Designing a minibinder against small ribosomal subunit protein uS7

We start with a 64-residue minibinder built from two helices, which the model cannot place on the target with any confidence. That target is small ribosomal subunit protein uS7 from Gammaproteobacteria.

Target sequence: MPRRRVVAKREVLPDPKFHNIGLAKFINVIMKDGKKSVAEKITYGALDSVANSKGTDGLEAFQKAIENISPMVEVKSRRVGGATYQVPVEVRPERRIALAMRWLVEASRKRGEKSMGMRLAGEIADAFENKGTAVKKKEDTHRMAEANKAFSHFRF

Starting design: DEELRRMRKLRQVRQEIVDDLKRKMDASPADAVLLKDNYEQAKQNLAAIEAFIKEYIERKRAAQ

Computed backbone of the complex, before any changes:
């Protein structure tokens, strides 16, 4: 009798400090070369730095930053019969968070601070105040989607 | 012609998005890397409406 599935799906365990699954997913996103303990130190150090500078809970600041970066809509190009269509689409909830985490990491890595912990802290602090490069990415994504939605009766 | 006016308004909005993205990317290396995909998409959107306007004008002239 054939088996439907022979491999269990991998689940993300909560992080060891805050016991938060979302933070554990973020640690996996920022991790380089499988160095999870380094990614954890960078992430926890950044949360502590933001907490001190903003006078708020570090995990709560991170969650607000992710919310501010998360896109609700995006534009997708569709190709049908050689024609290209620009279609605004709602972003699924799980994808919103994944995109936000990716953009937060990418934005952080391009900052000028001397350590990754400082770069991540700066981007989180900016995003917490609805500022910074990751939030700019979200805002521009929304502007492009809204421009297409507002004029969708022209088939673009 | 109201249809042409609306199409030109969309072209202008798309041009403004392209120009804004270019300014952000020129001002910041971090922005340049993260916004590049948005910038390329915005340029494609602009080109598409420009081509559509050109075809619309040609079609309208042929009908006159």
């Amino acid at each position: 009798m054939p088996r439907r599935r022979v491999v269990a799906k991998r689940e993300v365990l909560p992080d060891p400090k805050f016991h938060n699954i979302g933070l554990a997913k973020f640690i996996n996103v920022i991790m380089k070369d499988g160095k999870k303990s380094v990614a954890e130190k960078i992430t926890y150090g950044a949360l502590d730095s933001v907490a001190n500078s903003k006078g708020t809970d570090g995990l709560e600041a991170f969650q607000k930053a992710i919310e501010n970066i998360s896109p609700m809509v995006e534009v997708k190009s569709r190709r049908v019969g050689g024609a290209t269509y620009q279609v605004p689409v709602e972003v699924r909830p799980e994808r919103r968070i994944a995109l936000a985490m990716r953009w937060l990491v990418e934005a952080s890595r391009k900052r000028g601070e001397k350590s990754m912990g400082m770069r991540l802290a700066g981007e989180i602090a900016d995003a917490f105040e609805n500022k910074g490069t990751a939030v700019k990415k979200k805002e521009d994504t929304h502007r492009m989607a809204e421009a297409n939605k507002a004029f969708s009766h022209f088939r673009f | 012609d109201e249809e042409l006016r609306r199409m030109r308004k969309l072209r202008q909005v798309r041009q403004e998005i392209v120009d804004d993205l270019k300014r952000k990317m020129d001002a910041s290396p971090a922005d340049a890397v993260l916004l590049k995909d948005n910038y390329e998409q915005a340029k494609q959107n602009l080109a598409a409406i420009e081509a559509f306007i050109k075809e619309y004008i040609e079609r309208k002239r042929a009908a006159q």

Every structure and binding outcome here is a prediction from a modeled interface, and none is measured. Each mutant is made from, and compared with, the best design so far, which we call the template.

1. We begin with Arg14Met in the binder's first helix, where the uncertain pose gives the arginine no contacts we can trust. Predicted affinity improves greatly, and this mutant becomes the template. The methionine only grazes the target's Met144 and Ala147, which hardly explains so large a gain. Perhaps what matters is removing a charge that would face this nonpolar patch.

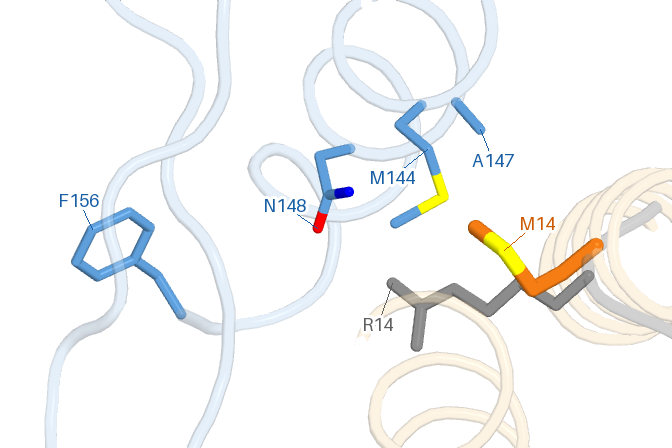
Arg14Met beside target Met144, Ala147, Asn148 and Phe156, with the old side chain gray, the new one orange and the target's residues blue. Only one of the repeated predictions is pictured each time, with dashes for its possible hydrogen bonds; the text follows the consensus of the predictions, so the two can differ.

2. Ala30Glu changes a residue in the binder's second helix that rests against the target's Lys110. The predicted effect on binding is detrimental, so the template stays. The glutamate reaches Lys110 and Arg111 but forms no salt bridge with either. It may be crowding the spot without any reward for its charge.

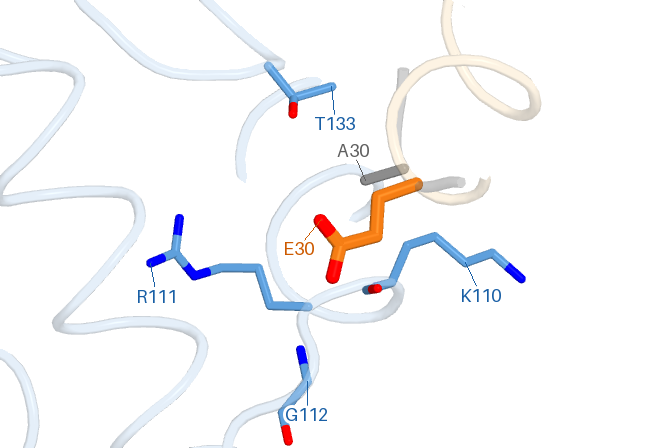
Ala30Glu with target Lys110, Arg111, Gly112 and Thr133.

3. Asp31Gly+Ala48Asn alters both ends of the second helix. Asp31 hydrogen-bonds to the target's Thr133 and makes a salt bridge with Lys136, while Ala48 leans on Phe151. Computationally, this mutant binds better, and both mutations enter the template. Gly31 merely brushes Thr133, but Asn48 keeps Phe151, meets Tyr85 and hydrogen-bonds to the backbone of Thr84. The binder's Leu34 also gains contact with target Ala107. The new hydrogen bond could help, though we cannot credit either mutation alone.

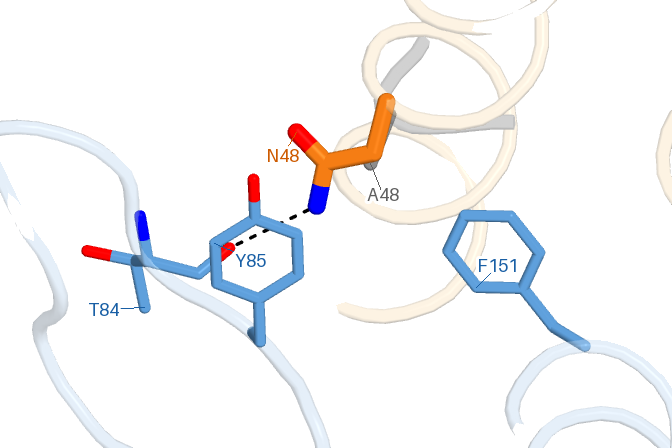
Ala48Asn with target Thr84, Tyr85 and Phe151.

4. Glu3Asp shortens a side chain near the start of the first helix, where it lies against the target's Phe154. Predicted affinity is maintained, and we keep the template. The aspartate almost loses touch with the ring, suggesting that this peripheral contact contributes little.

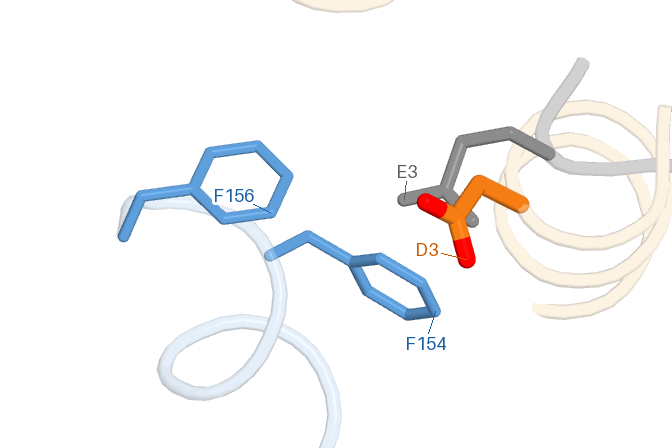
Glu3Asp with target Phe154 and Phe156.

5. With Ala30Val we return to the alanine, which now sits against the target's Lys110 and Thr133. The modeled effect on binding is strongly detrimental, and the mutation is dropped. Valine keeps both neighbors and adds Ala107, so more contact need not mean a better fit. As with glutamate, space is the likely problem, and valine branches right beside the backbone, which also suits a helix less well.

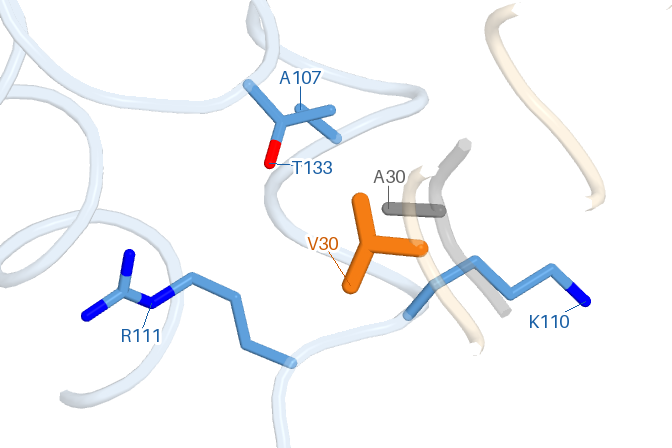
Ala30Val with target Ala107, Lys110, Arg111 and Thr133.

6. Leu10Ala trims a first-helix residue nestled among the target's Ala150, Phe151 and Phe154. This mutant is computed to bind less well than the template, so leucine stays. Alanine retains only a faint touch on Phe154, and the binder's Asn48 loses Phe151 too. These aromatic rings seem to need a sizable hydrophobic partner.

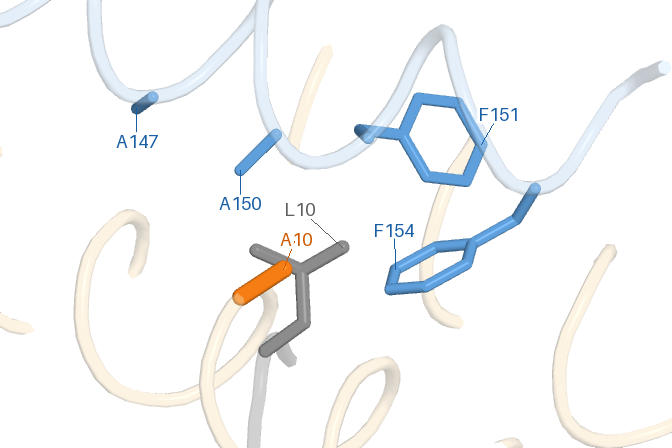
Leu10Ala with target Ala147, Ala150, Phe151 and Phe154.

7. Asn38Ser falls midway along the second helix, where the asparagine lies along the target's Lys137 and hydrogen-bonds to both it and Thr141. Predicted affinity worsens, and the template stands. Serine keeps the bond to Lys137 but loses the packing and the bond to Thr141. It is probably too short to bridge the two.

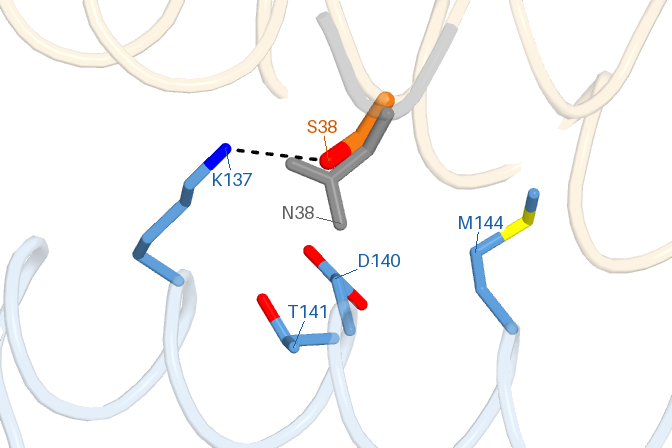
Asn38Ser with target Lys137, Asp140, Thr141 and Met144.

8. Lys24Val replaces a first-helix lysine that pairs with the target's Asp140 but also sits near the positive Arg143. The predicted effect on binding is neutral, so we keep lysine. Valine just reaches the target's Lys136, which now forms a salt bridge with binder Asp20 and contacts binder Leu35, while Leu34 loses Ala107. Giving up an attraction and a repulsion together, with these small shifts, plausibly evens out.

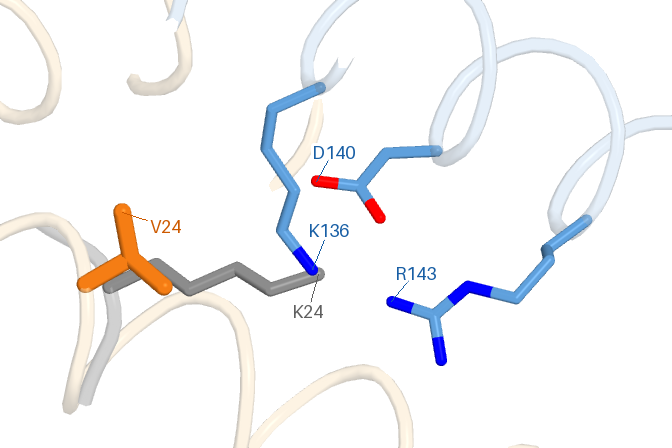
Lys24Val with target Lys136, Asp140 and Arg143.

9. Ala30Ser again replaces the alanine beside the target's Lys110 and Thr133. Computationally, it binds comparably to the template, which is unchanged. Serine stays on Thr133 and hydrogen-bonds to the backbone of Ala107, while the binder's Ile17 loses target Arg143. Taken with glutamate and valine, this suggests that small size matters more than polarity here.

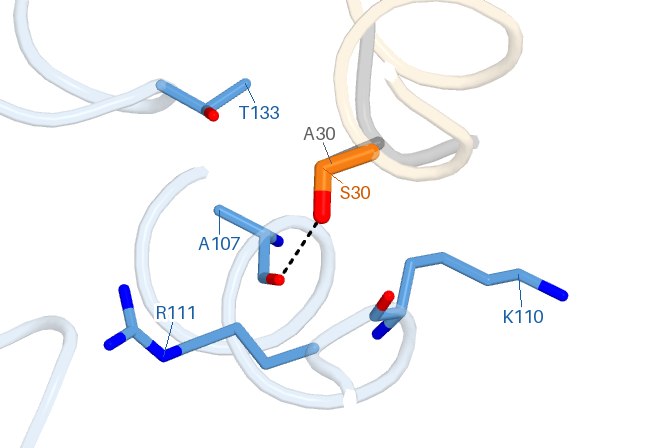
Ala30Ser with target Ala107, Lys110, Arg111 and Thr133.

10. Leu35Trp enlarges a second-helix residue lying across the target's Lys137 and Asp140. Predicted affinity falls, and leucine is retained. Tryptophan leaves Lys137, touches Thr133 and hydrogen-bonds to Asp140. Elsewhere, binder Met14 settles onto target Ala147 and binder Gln41 reaches Val75, but Ala30 comes off Thr133. The big ring may shift the binder, though these mixed changes do not clearly explain the decline.

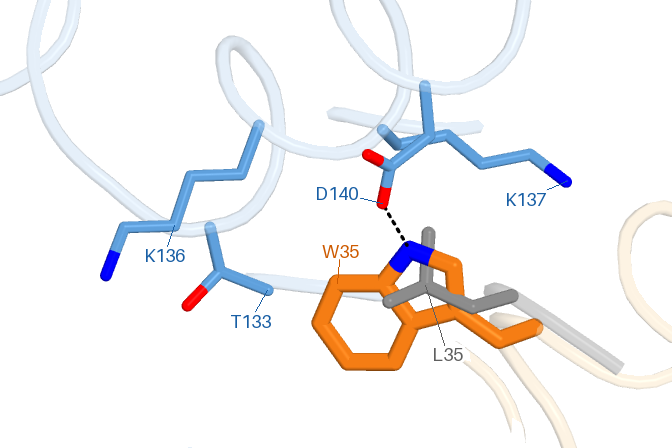
Leu35Trp with target Thr133, Lys136, Lys137 and Asp140.

11. Leu21Glu changes a first-helix leucine resting on the target's Asp140. The expected effect on binding is unfavorable, and we leave it behind. The glutamate still meets Asp140, now putting two negative charges together. That repulsion probably disturbs the wider interface, since binder Asn38 loses its bond to Thr141, Gln41 loses Gln86, and Ala42 loses Met144.

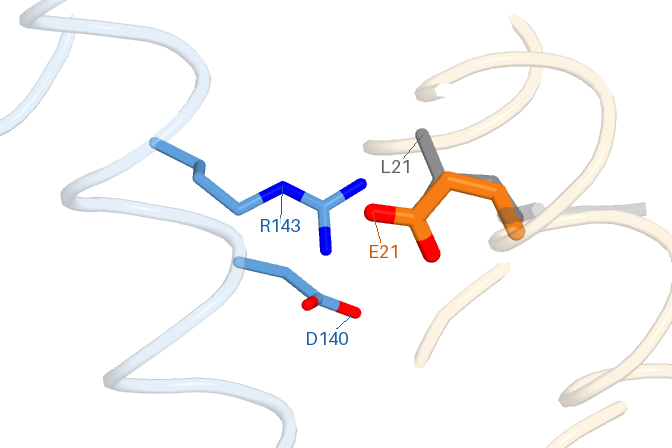
Leu21Glu with target Asp140 and Arg143.

12. Ala42Asp+Phe52Tyr changes two second-helix residues: Ala42 touches the target's Met144, and Phe52 lies against Phe154 and Arg155. The mutant is computed to bind far worse and is discarded. Its placement is too uncertain to read contacts from. Both mutations add polarity at largely nonpolar contacts, and a charge against Met144 looks costly, but we cannot separate their effects.

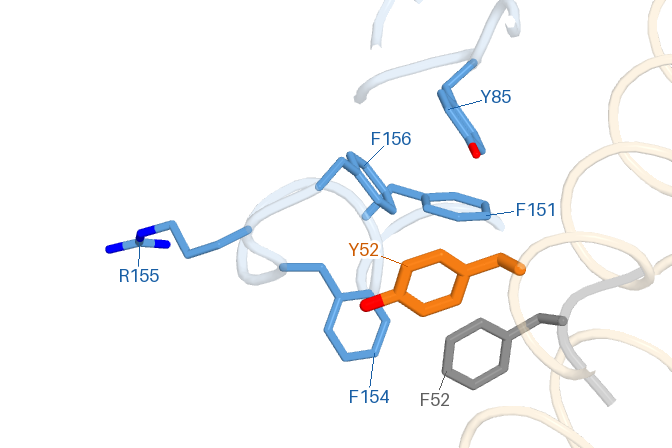
Phe52Tyr with target Tyr85, Phe151, Phe154, Arg155 and Phe156.

13. Met7Tyr+Leu34Trp puts an aromatic residue on each helix. Met7 contacts the target's Phe154, while Leu34 sits among Trp103, Glu106, Ala107 and Lys137, with a backbone hydrogen bond to that lysine. Predicted affinity drops sharply, so neither is kept. The model finds no reliable pose. Tryptophan may overfill the leucine's pocket, although the tyrosine could also be responsible.

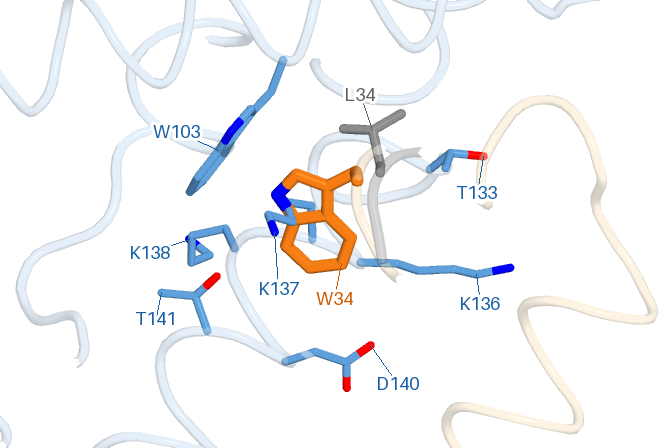
Leu34Trp, with the mutant laid onto the earlier design's pose, among target Trp103, Thr133, Lys136, Lys137, Lys138, Asp140 and Thr141.

14. Asp20Arg reverses a charge on the first helix, where the aspartate forms a salt bridge with the target's Arg143 and sits near the negative Asp140. The predicted effect on binding is severely detrimental, and aspartate stays. Arginine swaps the relationships, pairing with Asp140 and pressing against Arg143. With the binder's Lys24 already nearby, the likely trouble is too much positive charge in one place.

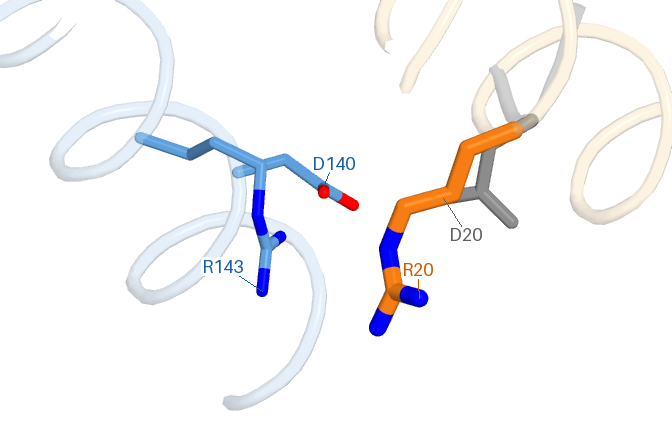
Asp20Arg with target Asp140 and Arg143.

15. Gln41Tyr replaces a second-helix glutamine that touches Gln86 on a strand of the target. Computationally, the mutant binds much less well, so the template holds. Tyrosine keeps Gln86 and adds Val75, and those contacts do not explain the loss. A rigid ring may fit this edge less easily than a flexible amide side chain.

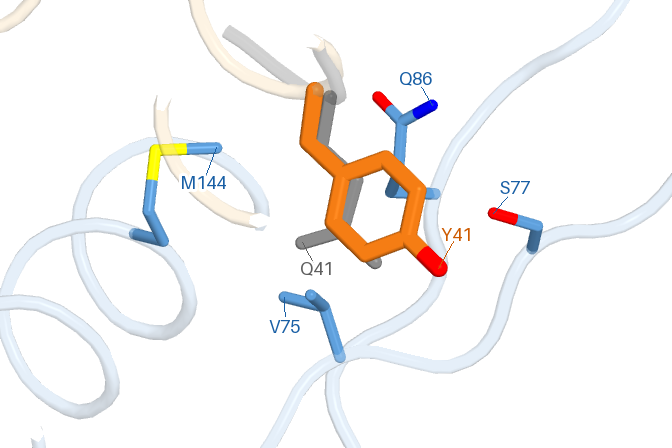
Gln41Tyr with target Val75, Ser77, Gln86 and Met144.

16. Arg6Tyr+Leu34Phe changes the first-helix arginine lying on the target's Phe154, along with the leucine held by Trp103, Glu106, Ala107 and Lys137. Predicted affinity worsens greatly, and both are dropped. Again the binder cannot be placed with confidence. Both mutants with a ring at position 34 behave this way, hinting at a tight pocket, but each also carries a new tyrosine that could be to blame.

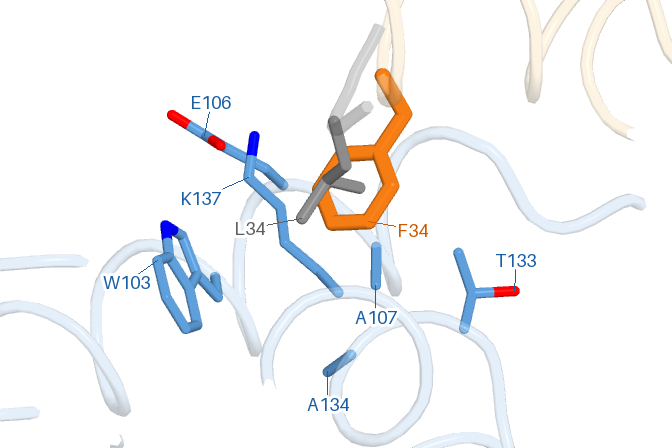
Leu34Phe with target Trp103, Glu106, Ala107, Thr133, Ala134 and Lys137.

17. Met14Phe revisits the first-helix methionine, which only skims the target's Ala147. The predicted effect on binding is favorable, and this mutant becomes the template. Phenylalanine fits against Ala147, Asn148 and Phe151, although the binder's Asn45 gives up a hydrogen bond to Asn148. The progression from arginine through methionine to phenylalanine suggests a site that rewards a broad, uncharged, hydrophobic side chain.

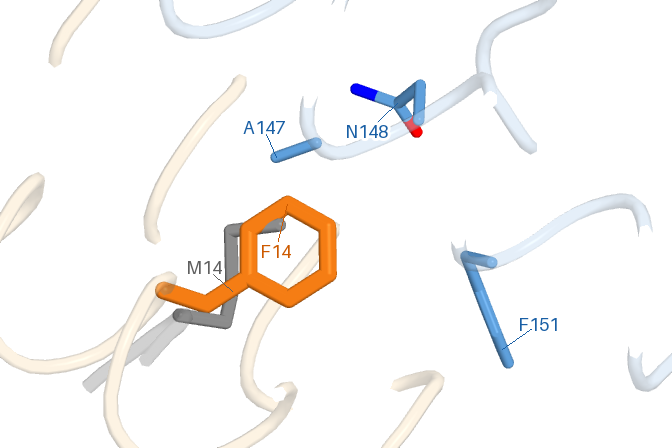
Met14Phe with target Ala147, Asn148 and Phe151.

The best design overall therefore carries Arg14Phe+Asp31Gly+Ala48Asn. It has a confidently modeled interface and is predicted to bind far better than the starting design.

Final design: DEELRRMRKLRQVFQEIVDDLKRKMDASPAGAVLLKDNYEQAKQNLANIEAFIKEYIERKRAAQ

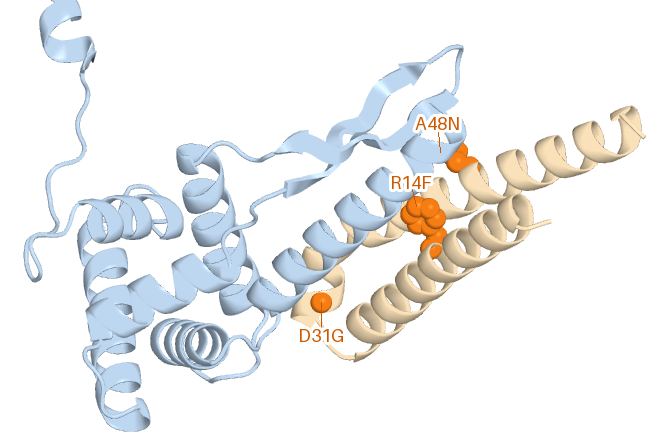
The whole final complex, with the target pale blue, the binder pale orange and the side chains that differ from the start as orange spheres.

So what does this target want? The predictions favor hydrophobic cover over its Ala147, Ala150, Phe151 and Phe154. The clearest evidence is for phenylalanine at binder position 14 and leucine at 10, with Met7, Ile49 and Phe52 also lining that surface. Further along, they favor a small residue at 30, alanine or serine, and keeping leucines at 21 and 35. Leu34 beside target Trp103 and Ala42 against Met144 also look worth keeping, though both are changed only in double mutants.

Among the binder's polar residues, the predictions favor Asn38 bridging target Lys137 and Thr141, and Asp20 paired with Arg143. Asn48, bonded to the Thr84 backbone, is supported only together with Gly31. Positions 3 and 24 tolerate the changes tried. The predictions argue against arginine at 14 or 20, a negative charge at 21, larger side chains at 30, and aromatic rings at 35, 41 and possibly 34.